The target was a DUF427 domain-containing protein from an unclassified Marinomonas.

Target sequence, possibly one domain of the protein: MLKKAPGFIDNPLHKIVITPSNTTAKVSYEGHVIAMSSHLLILDEAGLSKVVYIPVKDIKMSLLAENQHKTYCPYKGHASYWSLMLEKKTIENLAWGYKSPFLECESLINHLAFYQNKVEIELIG

Starting nanobody (VHH) binder, numbered sequentially rather than by an antibody scheme: DVQLVESGGGLVQPGGSLRLSCAASGRTSSIYSMGWFRQAPGKAREFVVAIDRFGNTLDAVSLEGRFTISRDNAKNTVYLQINSLRPEDTAVYYCASLMYGHGSIDSDESNVDYWGQGTLVTVSS

Predicted structure:
Amino acid sequence: MLKKAPGFIDNPLHKIVITPSNTTAKVSYEGHVIAMSSHLLILDEAGLSKVVYIPVKDIKMSLLAENQHKTYCPYKGHASYWSLMLEKKTIENLAWGYKSPFLECESLINHLAFYQNKVEIELIG
Amino acid sequence: DVQLVESGGGLVQPGGSLRLSCAASGRTSSIYSMGWFRQAPGKAREFVVAIDRFGNTLDAVSLEGRFTISRDNAKNTVYLQINSLRPEDTAVYYCASLMYGHGSIDSDESNVDYWGQGTLVTVSS
């Protein structure tokens, strides 16, 4: 059973909305396709820019390596981070996800998001 | 785009205090968090402190609470109050911002989206 997020105790008007989307997202880096999915979650948090979350099953996880970097969000939980491992280079911490998110964000389980400034994210129709 | 301009650096005596400012301009509504890194001569740049748009803070533990961040939302400005200055605090202090998409305050400099030019703080005996 997932725990309730403690952040909402201090900031009860903080708003997170997670909406399914059938829009296709293609995530790539220098021509390497990392992910392609039509089963997206769109996270809209407190008026911030929307974030696209992609199911792990639609991500080429063999290209990614989890590292020890962690961050904490009092609304979503502890985030884990993944780097892109290519033969000639590593792109550090280009993706994140919540393995055990707080209850209010439980749908984020088994999804990753990608940094828009480190990858190409194309939304197709 | 976002531009960050630091001010307030200079020469100070040990034991003194200094207040740095970082004013953001441009697409400031997209900023998730702002904070400070520093780079001492011959050392790697290190995280100091950050504050997100909701008022949550993250401090580097090694700085023993001598560094306090605050934010003036009306001016899109963050401040770094440095107390009990030591010679080892001599460094170039960089303002940093993370745009939406991170979800958390992040102390990893590779995830910083925008940097200021830096302001030099010199503590001399």
């Amino acid at each position: 059973m997932l725990k309730k997020a403690p952040g909402f105790i201090d900031n009860p008007l903080h708003k997170i909305v997670i909406t399914p989307s059938n829009t296709t997202a293609k995530v790539s880096y220098e021509g390497h396709v990392i992910a392609m999915s039509s089963h997206l979650l769109i996270l809209d948090e407190a008026g911030l820019s929307k974030v696209v979350y992609i199911p792990v099953k639609d991500i080429k996880m063999s290209l990614l390596a989890e590292n020890q970097h962690k961050t904490y969000c009092p609304y979503k939980g502890h985030a884990s981070y993944w780097s892109l491992m290519l033969e000639k280079k590593t792109i550090e911490n280009l993706a994140w996800g919540y393995k055990s998110p707080f209850l209010e964000c439980e749908s984020l389980i088994n999804h990753l998001a990608f940094y828009q400034n480190k990858v190409e994210i194309e939304l197709i129709g | 785009d976002v531009q960050l301009v630091e001010s307030g650096g200079g020469l100070v005596q040990p034991g003194g205090s200094l207040r740095l400012s970082c004013a953001a301009s441009g697409r400031t509504s997209s900023i998730y968090s702002m904070g400070w890194f520093r780079q001492a001569p011959g050392k790697a740049r290190e995280f100091v402190v950050a504050i997100d748009r909701f008022g949550n803070t993250l401090d580097a533990v090694s700085l023993e609470g001598r560094f306090t961040i605050s934010r003036d939302n009306a001016k899109n400005t963050v401040y770094l109050q440095i107390n009990s200055l030591r010679p080892e605090d001599t460094a170039v202090y960089y303002c940093a911002s993370l745009m939406y998409g991170h979800g958390s305050i992040d102390s990893d400099e590779s995830n910083v989206d925008y940097w200021g030019q830096g302001t030099l703080v010199t503590v001399s005996s």

All structures and effects on binding were computed, and none was measured.

The first trial, Y32V in the binder's CDR1, was predicted to weaken binding. It replaced a large aromatic side chain with a small branched one. Neither version had a reliable placement on the target, so no contact could explain the difference. The starting design remained the template, meaning the best design so far and the basis for the next trial.

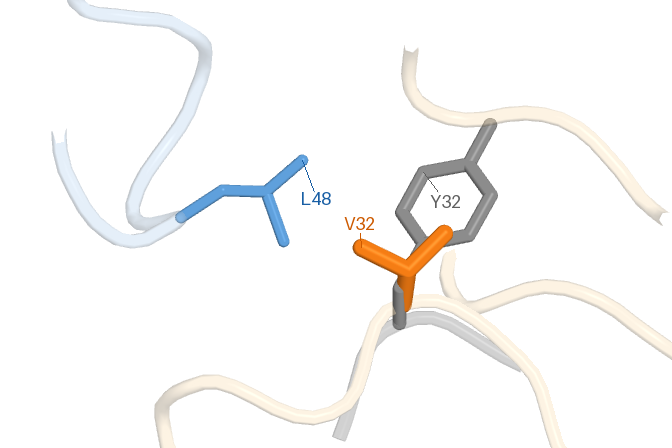
Y32V near target L48, with the old side chain in gray, the new one in orange and target residues in blue. Each close-up shows one of several predicted models, with close polar atoms joined by dashes; the text counts only contacts that most of the models share.

R53I+D106G was predicted to be harmful. The pair removed a positive charge from CDR2 and a negative one from CDR3, where glycine also allowed more backbone freedom. The binding mode remained uncertain, and neither substitution could be blamed individually.

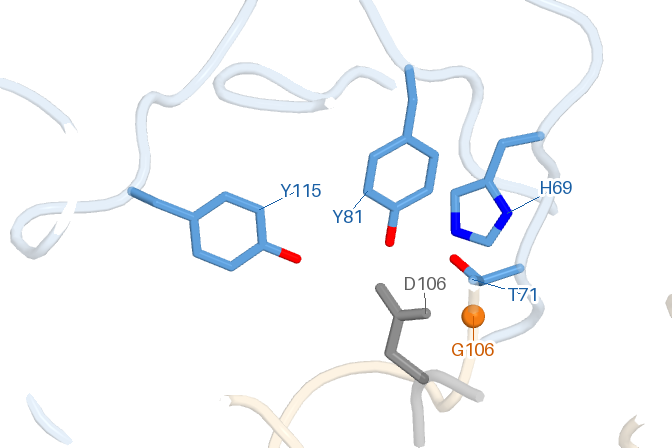
D106G with target H69, T71, Y81 and Y115.

The D113H variant was predicted to bind worse than the template. An acidic CDR3 side chain became a bulkier, mostly neutral ring, but without a trustworthy pose the loss had no structural explanation.

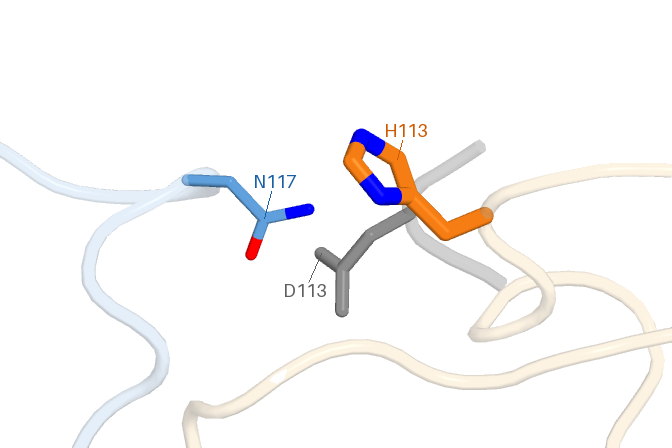
D113H beside target N117.

R53W+F54H+Y100W was also predicted to weaken binding. It put tryptophans in CDR2 and CDR3 and exchanged a CDR2 phenylalanine for the more polar histidine. The added aromatic surface did not yield a dependable placement, and the template was retained.

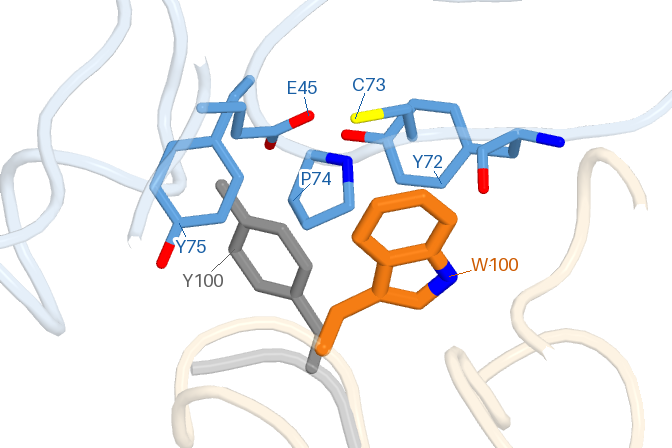
Y100W with target E45, Y72, C73, P74 and Y75, the old binder laid onto the new pose.

For Y32R+D106T, the predicted effect was harmful. Adding arginine to CDR1 and removing an aspartate from CDR3 made the binder more positive. Its position on the target was still unresolved, so the result could not be read as a specific charge clash.

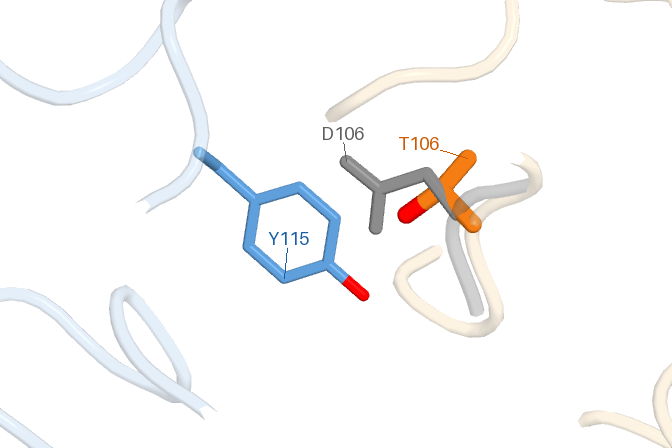
D106T near target Y115, the old binder laid onto the new pose.

N56Y+Y100P was predicted to bind worse. CDR2 gained an aromatic ring, while CDR3 lost one in favor of a backbone-constraining proline. Again there were no reliable contacts to interpret, and both substitutions were dropped.

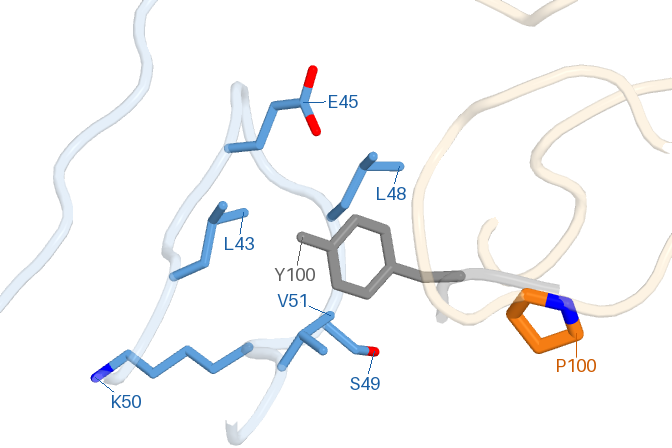
Y100P with target L43, E45, L48, S49, K50 and V51.

Y32F+M99D+Y100S was predicted to strengthen binding and became the template. The binder now took up a credible pose. In CDR1, F32 packed against target L48, a hydrophobic neighbor suited to a ring without tyrosine's hydroxyl. In CDR3, S100 also lay against L48 and hydrogen-bonded to both the backbone and the side chain of target S49, while D99 made no consistent contact. A small polar residue at position 100 may have allowed a close approach that tyrosine, tryptophan and proline had not, although the trial did not separate the three substitutions.

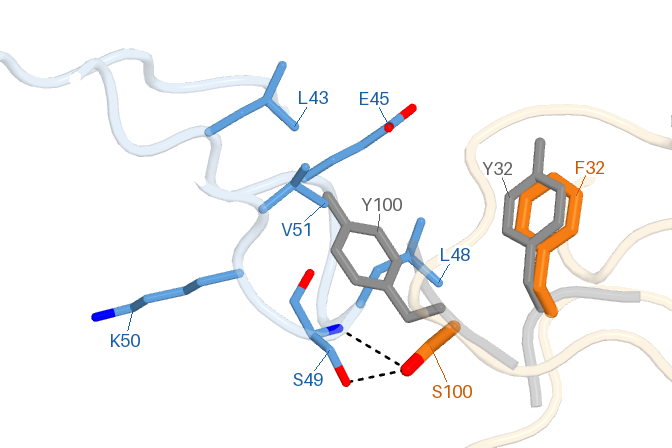
Y100S and Y32F with target L43, E45, L48, S49, K50 and V51.

L98Q, in CDR3, was predicted to strengthen binding greatly and was carried forward. The leucine had made no lasting contact with the target, and the glutamine only grazed target Y115. The larger changes lay further along the loop. Binder H102 gained a hydrogen bond to target Y81 and packing against W96, and binder D106 gained a hydrogen bond to target Y115. Meanwhile, binder S104 lost its hydrogen bond to target T71 and its packing on C73. The benefit was therefore probably indirect, with the polar residue favoring a loop arrangement that better presented H102 and D106.

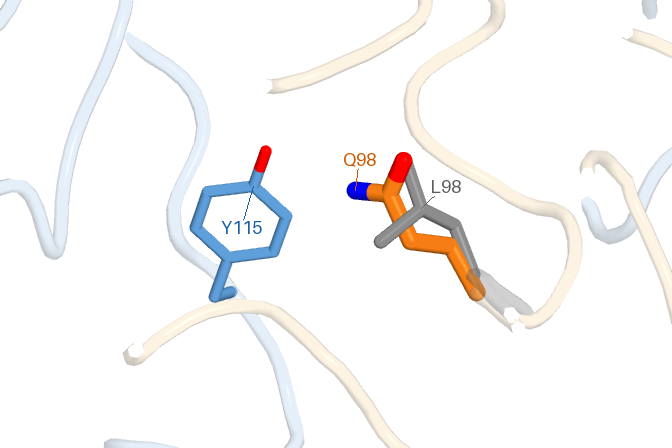
L98Q near target Y115.

D113Y was predicted to be harmful relative to this new template. Binder D113 had hydrogen-bonded to target N117, whereas the tyrosine only packed against it. An asparagine amide is a good donor to a carboxylate, and aromatic contact apparently did not make up for losing that pairing. The aspartate was kept.

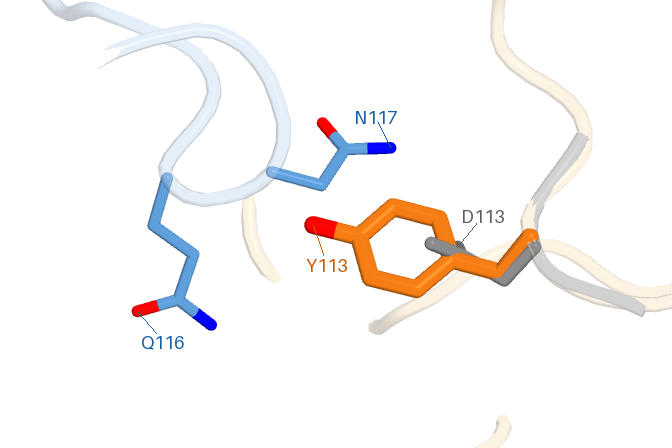
D113Y with target Q116 and N117.

The CDR3 variant S100N+G103D+I105F was predicted to bind much worse, and its pose became unreliable. In the template, binder S100 had packed on target L48 and hydrogen-bonded to S49. Binder G103 had lightly brushed target E45, L48, C73 and K76, and binder I105 had just reached target T71. Each substitution added bulk, and G103D also introduced an acid where target E45 had been nearby. Crowding or repulsion was plausible, but no single cause could be identified.

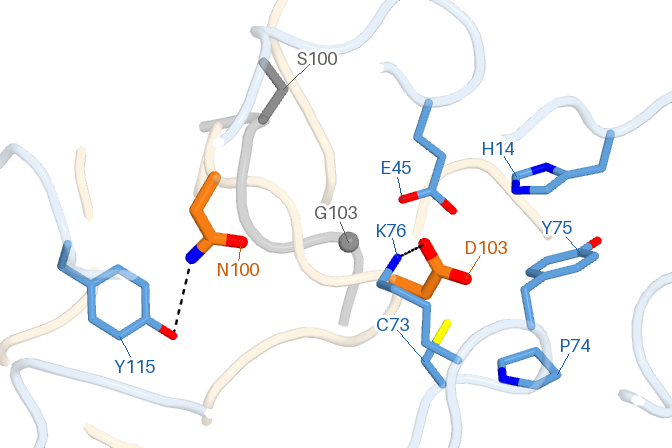
G103D and S100N with target H14, E45, C73, P74, Y75, K76 and Y115.

D106L was predicted to weaken binding sharply. Binder D106 had hydrogen-bonded to target H69 and Y115 while packing against H69 and T71. Leucine has a similar branched shape but cannot form side-chain hydrogen bonds, and the variant had no dependable pose. This suggested that filling the space was insufficient at this polar site.

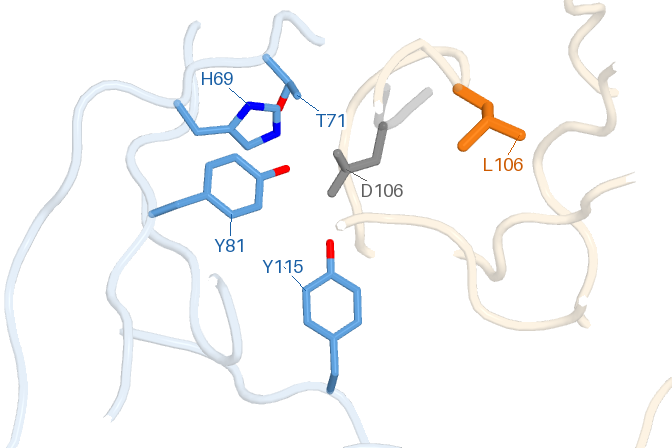
D106L with target H69, T71, Y81 and Y115.

The more conservative D106N was likewise predicted to be very harmful, and it too left the placement uncertain. Asparagine keeps the size and polarity of aspartate, but removes the charge and replaces an accepting oxygen with a donating nitrogen. Target H69 and Y115 therefore appeared to need the carboxylate itself, for its charge, its paired acceptors or both. That reading was consistent with the earlier variants containing glycine or threonine here, although those had carried other changes and lacked reliable poses.

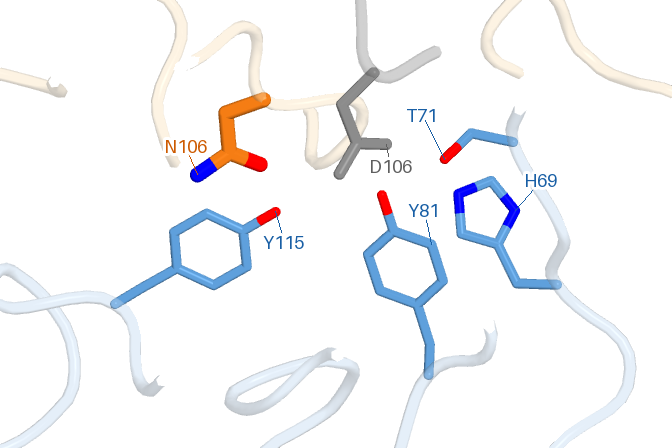
D106N with target H69, T71, Y81 and Y115.

With F54R+S104I+S110Q, binding was predicted to weaken greatly, and no convincing pose remained. Binder F54, in CDR2, had packed against target H14, A46 and L48, a largely nonpolar patch better suited to a phenyl ring than to a charged side chain. In CDR3, S104 had made only glancing contact with target T71, Y72, C73 and Y98, while S110 had hydrogen-bonded to target K118. Losing the ring or enlarging either serine could have contributed, and the template was unchanged.

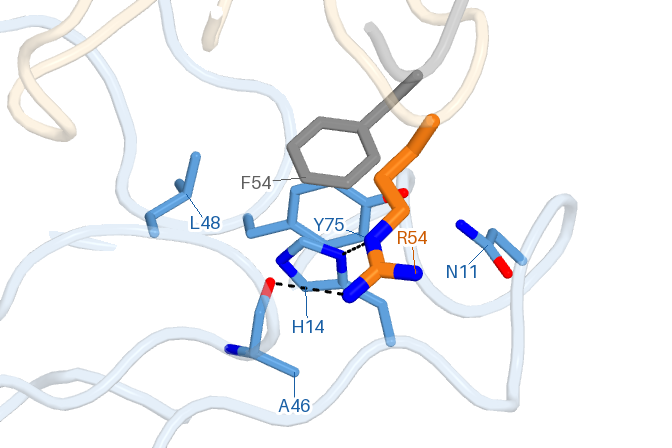
F54R with target N11, H14, A46, L48 and Y75.

H102I+I105R, both in CDR3, was predicted to bind far worse. Binder H102 had sat against target Y81, W96 and Y115 and hydrogen-bonded to Y81, using a ring that can combine aromatic packing with polar contact. The variant adopted a different pose, in which I102 only skimmed target S49. Binder position 105, formerly in slight contact with target T71, now formed a salt bridge to target E45 through its arginine, but also lay near the like charge of K76. The salt bridge evidently did not compensate for the original arrangement, though either substitution might have caused the shift.

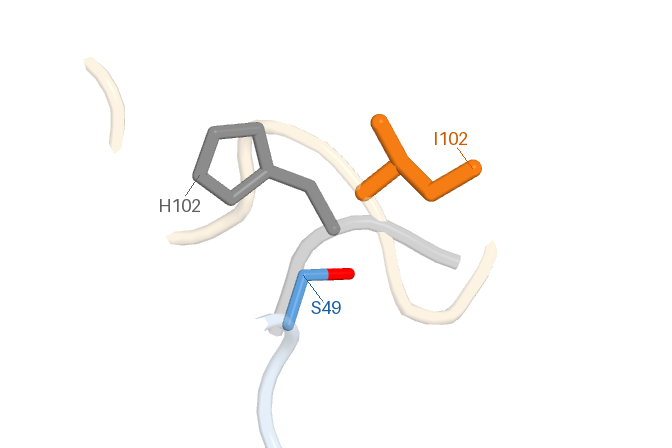
H102I near target S49, the old binder laid onto the new pose.

N56F+S107T was predicted to be helpful, and the variant became the template. In CDR2, N56 had only grazed target P74, whereas F56 packed against both P74 and Y72. Proline and tyrosine rings are favorable partners for an aromatic side chain. In CDR3, T107 kept the same marginal contact with target H69 as the serine. The contacts thus pointed to F56 as the likelier contributor, without isolating it. The earlier tyrosine at position 56 had come with Y100P on a template with no settled pose, so it offered no clean comparison.

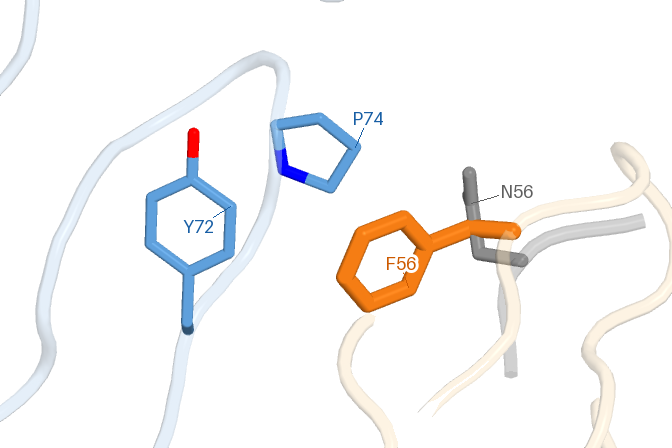
N56F with target Y72 and P74.

S100P was predicted to weaken binding severely. The proline still packed against target L48, but the serine's hydrogen bond to target S49 was lost, and a new backbone hydrogen bond from binder H102 to target K76 did not offset the change. Proline lacks both a hydroxyl and a backbone NH, and it restricts loop geometry, so lost bonding and an altered CDR3 shape were both possible causes. Serine was retained.

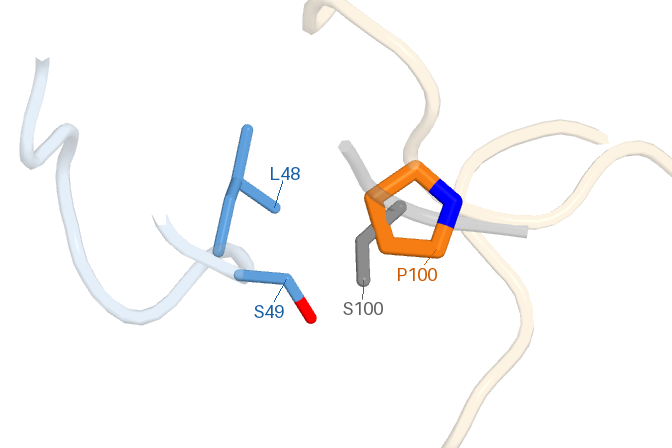
S100P with target L48 and S49.

F56N+D113Q was predicted to bind worse and was not adopted. Restoring asparagine at binder position 56 preserved packing on target P74 but gave up Y72. Binder Q113, longer than aspartate and uncharged, made only faint contact with target N117 in place of the hydrogen bond. Both losses agreed with earlier trials, although their separate costs were unknown.

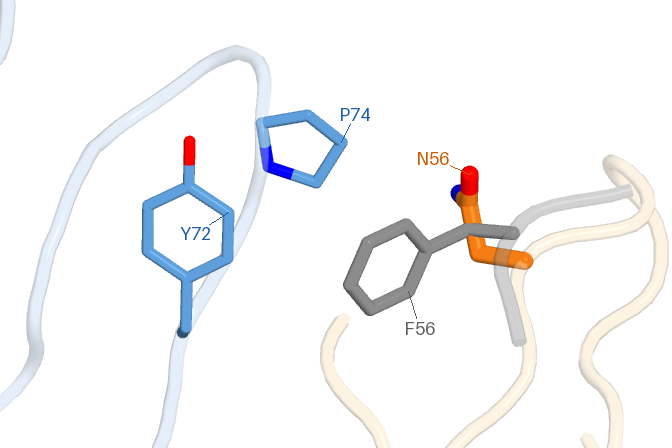
F56N with target Y72 and P74.

The best design overall carried Y32F+N56F+L98Q+M99D+Y100S+S107T. It was predicted to bind far better than the starting nanobody, with moderate confidence in the modelled interface.

Final sequence: DVQLVESGGGLVQPGGSLRLSCAASGRTSSIFSMGWFRQAPGKAREFVVAIDRFGFTLDAVSLEGRFTISRDNAKNTVYLQINSLRPEDTAVYYCASQDSGHGSIDTDESNVDYWGQGTLVTVSS

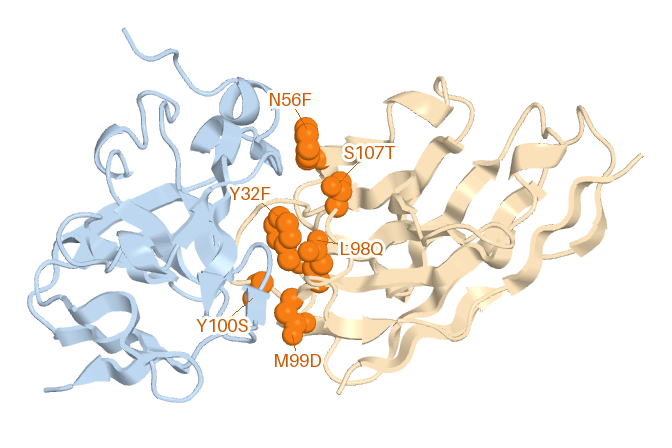
The whole final complex, with the target in pale blue, the binder in pale orange and the side chains that differ from the start as orange spheres.

The predictions favored a binder that met this target with aromatic packing from CDR1 and CDR2 and well-matched polar groups from CDR3. Target L48 was contacted by binder F32, R53, F54 and S100, with F54 extending to target H14 and A46 and binder F56 covering target Y72 and P74. Phenylalanine suited positions 32, 54 and 56, though the support came mainly from contacts and combined substitutions.

In CDR3, the clearest preferences were for aspartate at 106, facing target H69 and Y115, serine at 100, bonding to target S49, and aspartate at 113, bonding to target N117. Glutamine was strongly favored over leucine at 98, probably through loop shape. Histidine at 102 fitted against target Y81, W96 and Y115 and hydrogen-bonded to both tyrosines. Further polar contacts linked binder D108 and N111 to target N93, and binder S110 and N111 to target K118, though none of these binder residues was varied alone.

The predictions argued against removing the carboxylate at 106 or 113, even for an amide, and against proline at 100. Less directly, they disfavored adding bulk or charge at 103 to 105, placing arginine at 54, or replacing the histidine at 102 with an aliphatic side chain.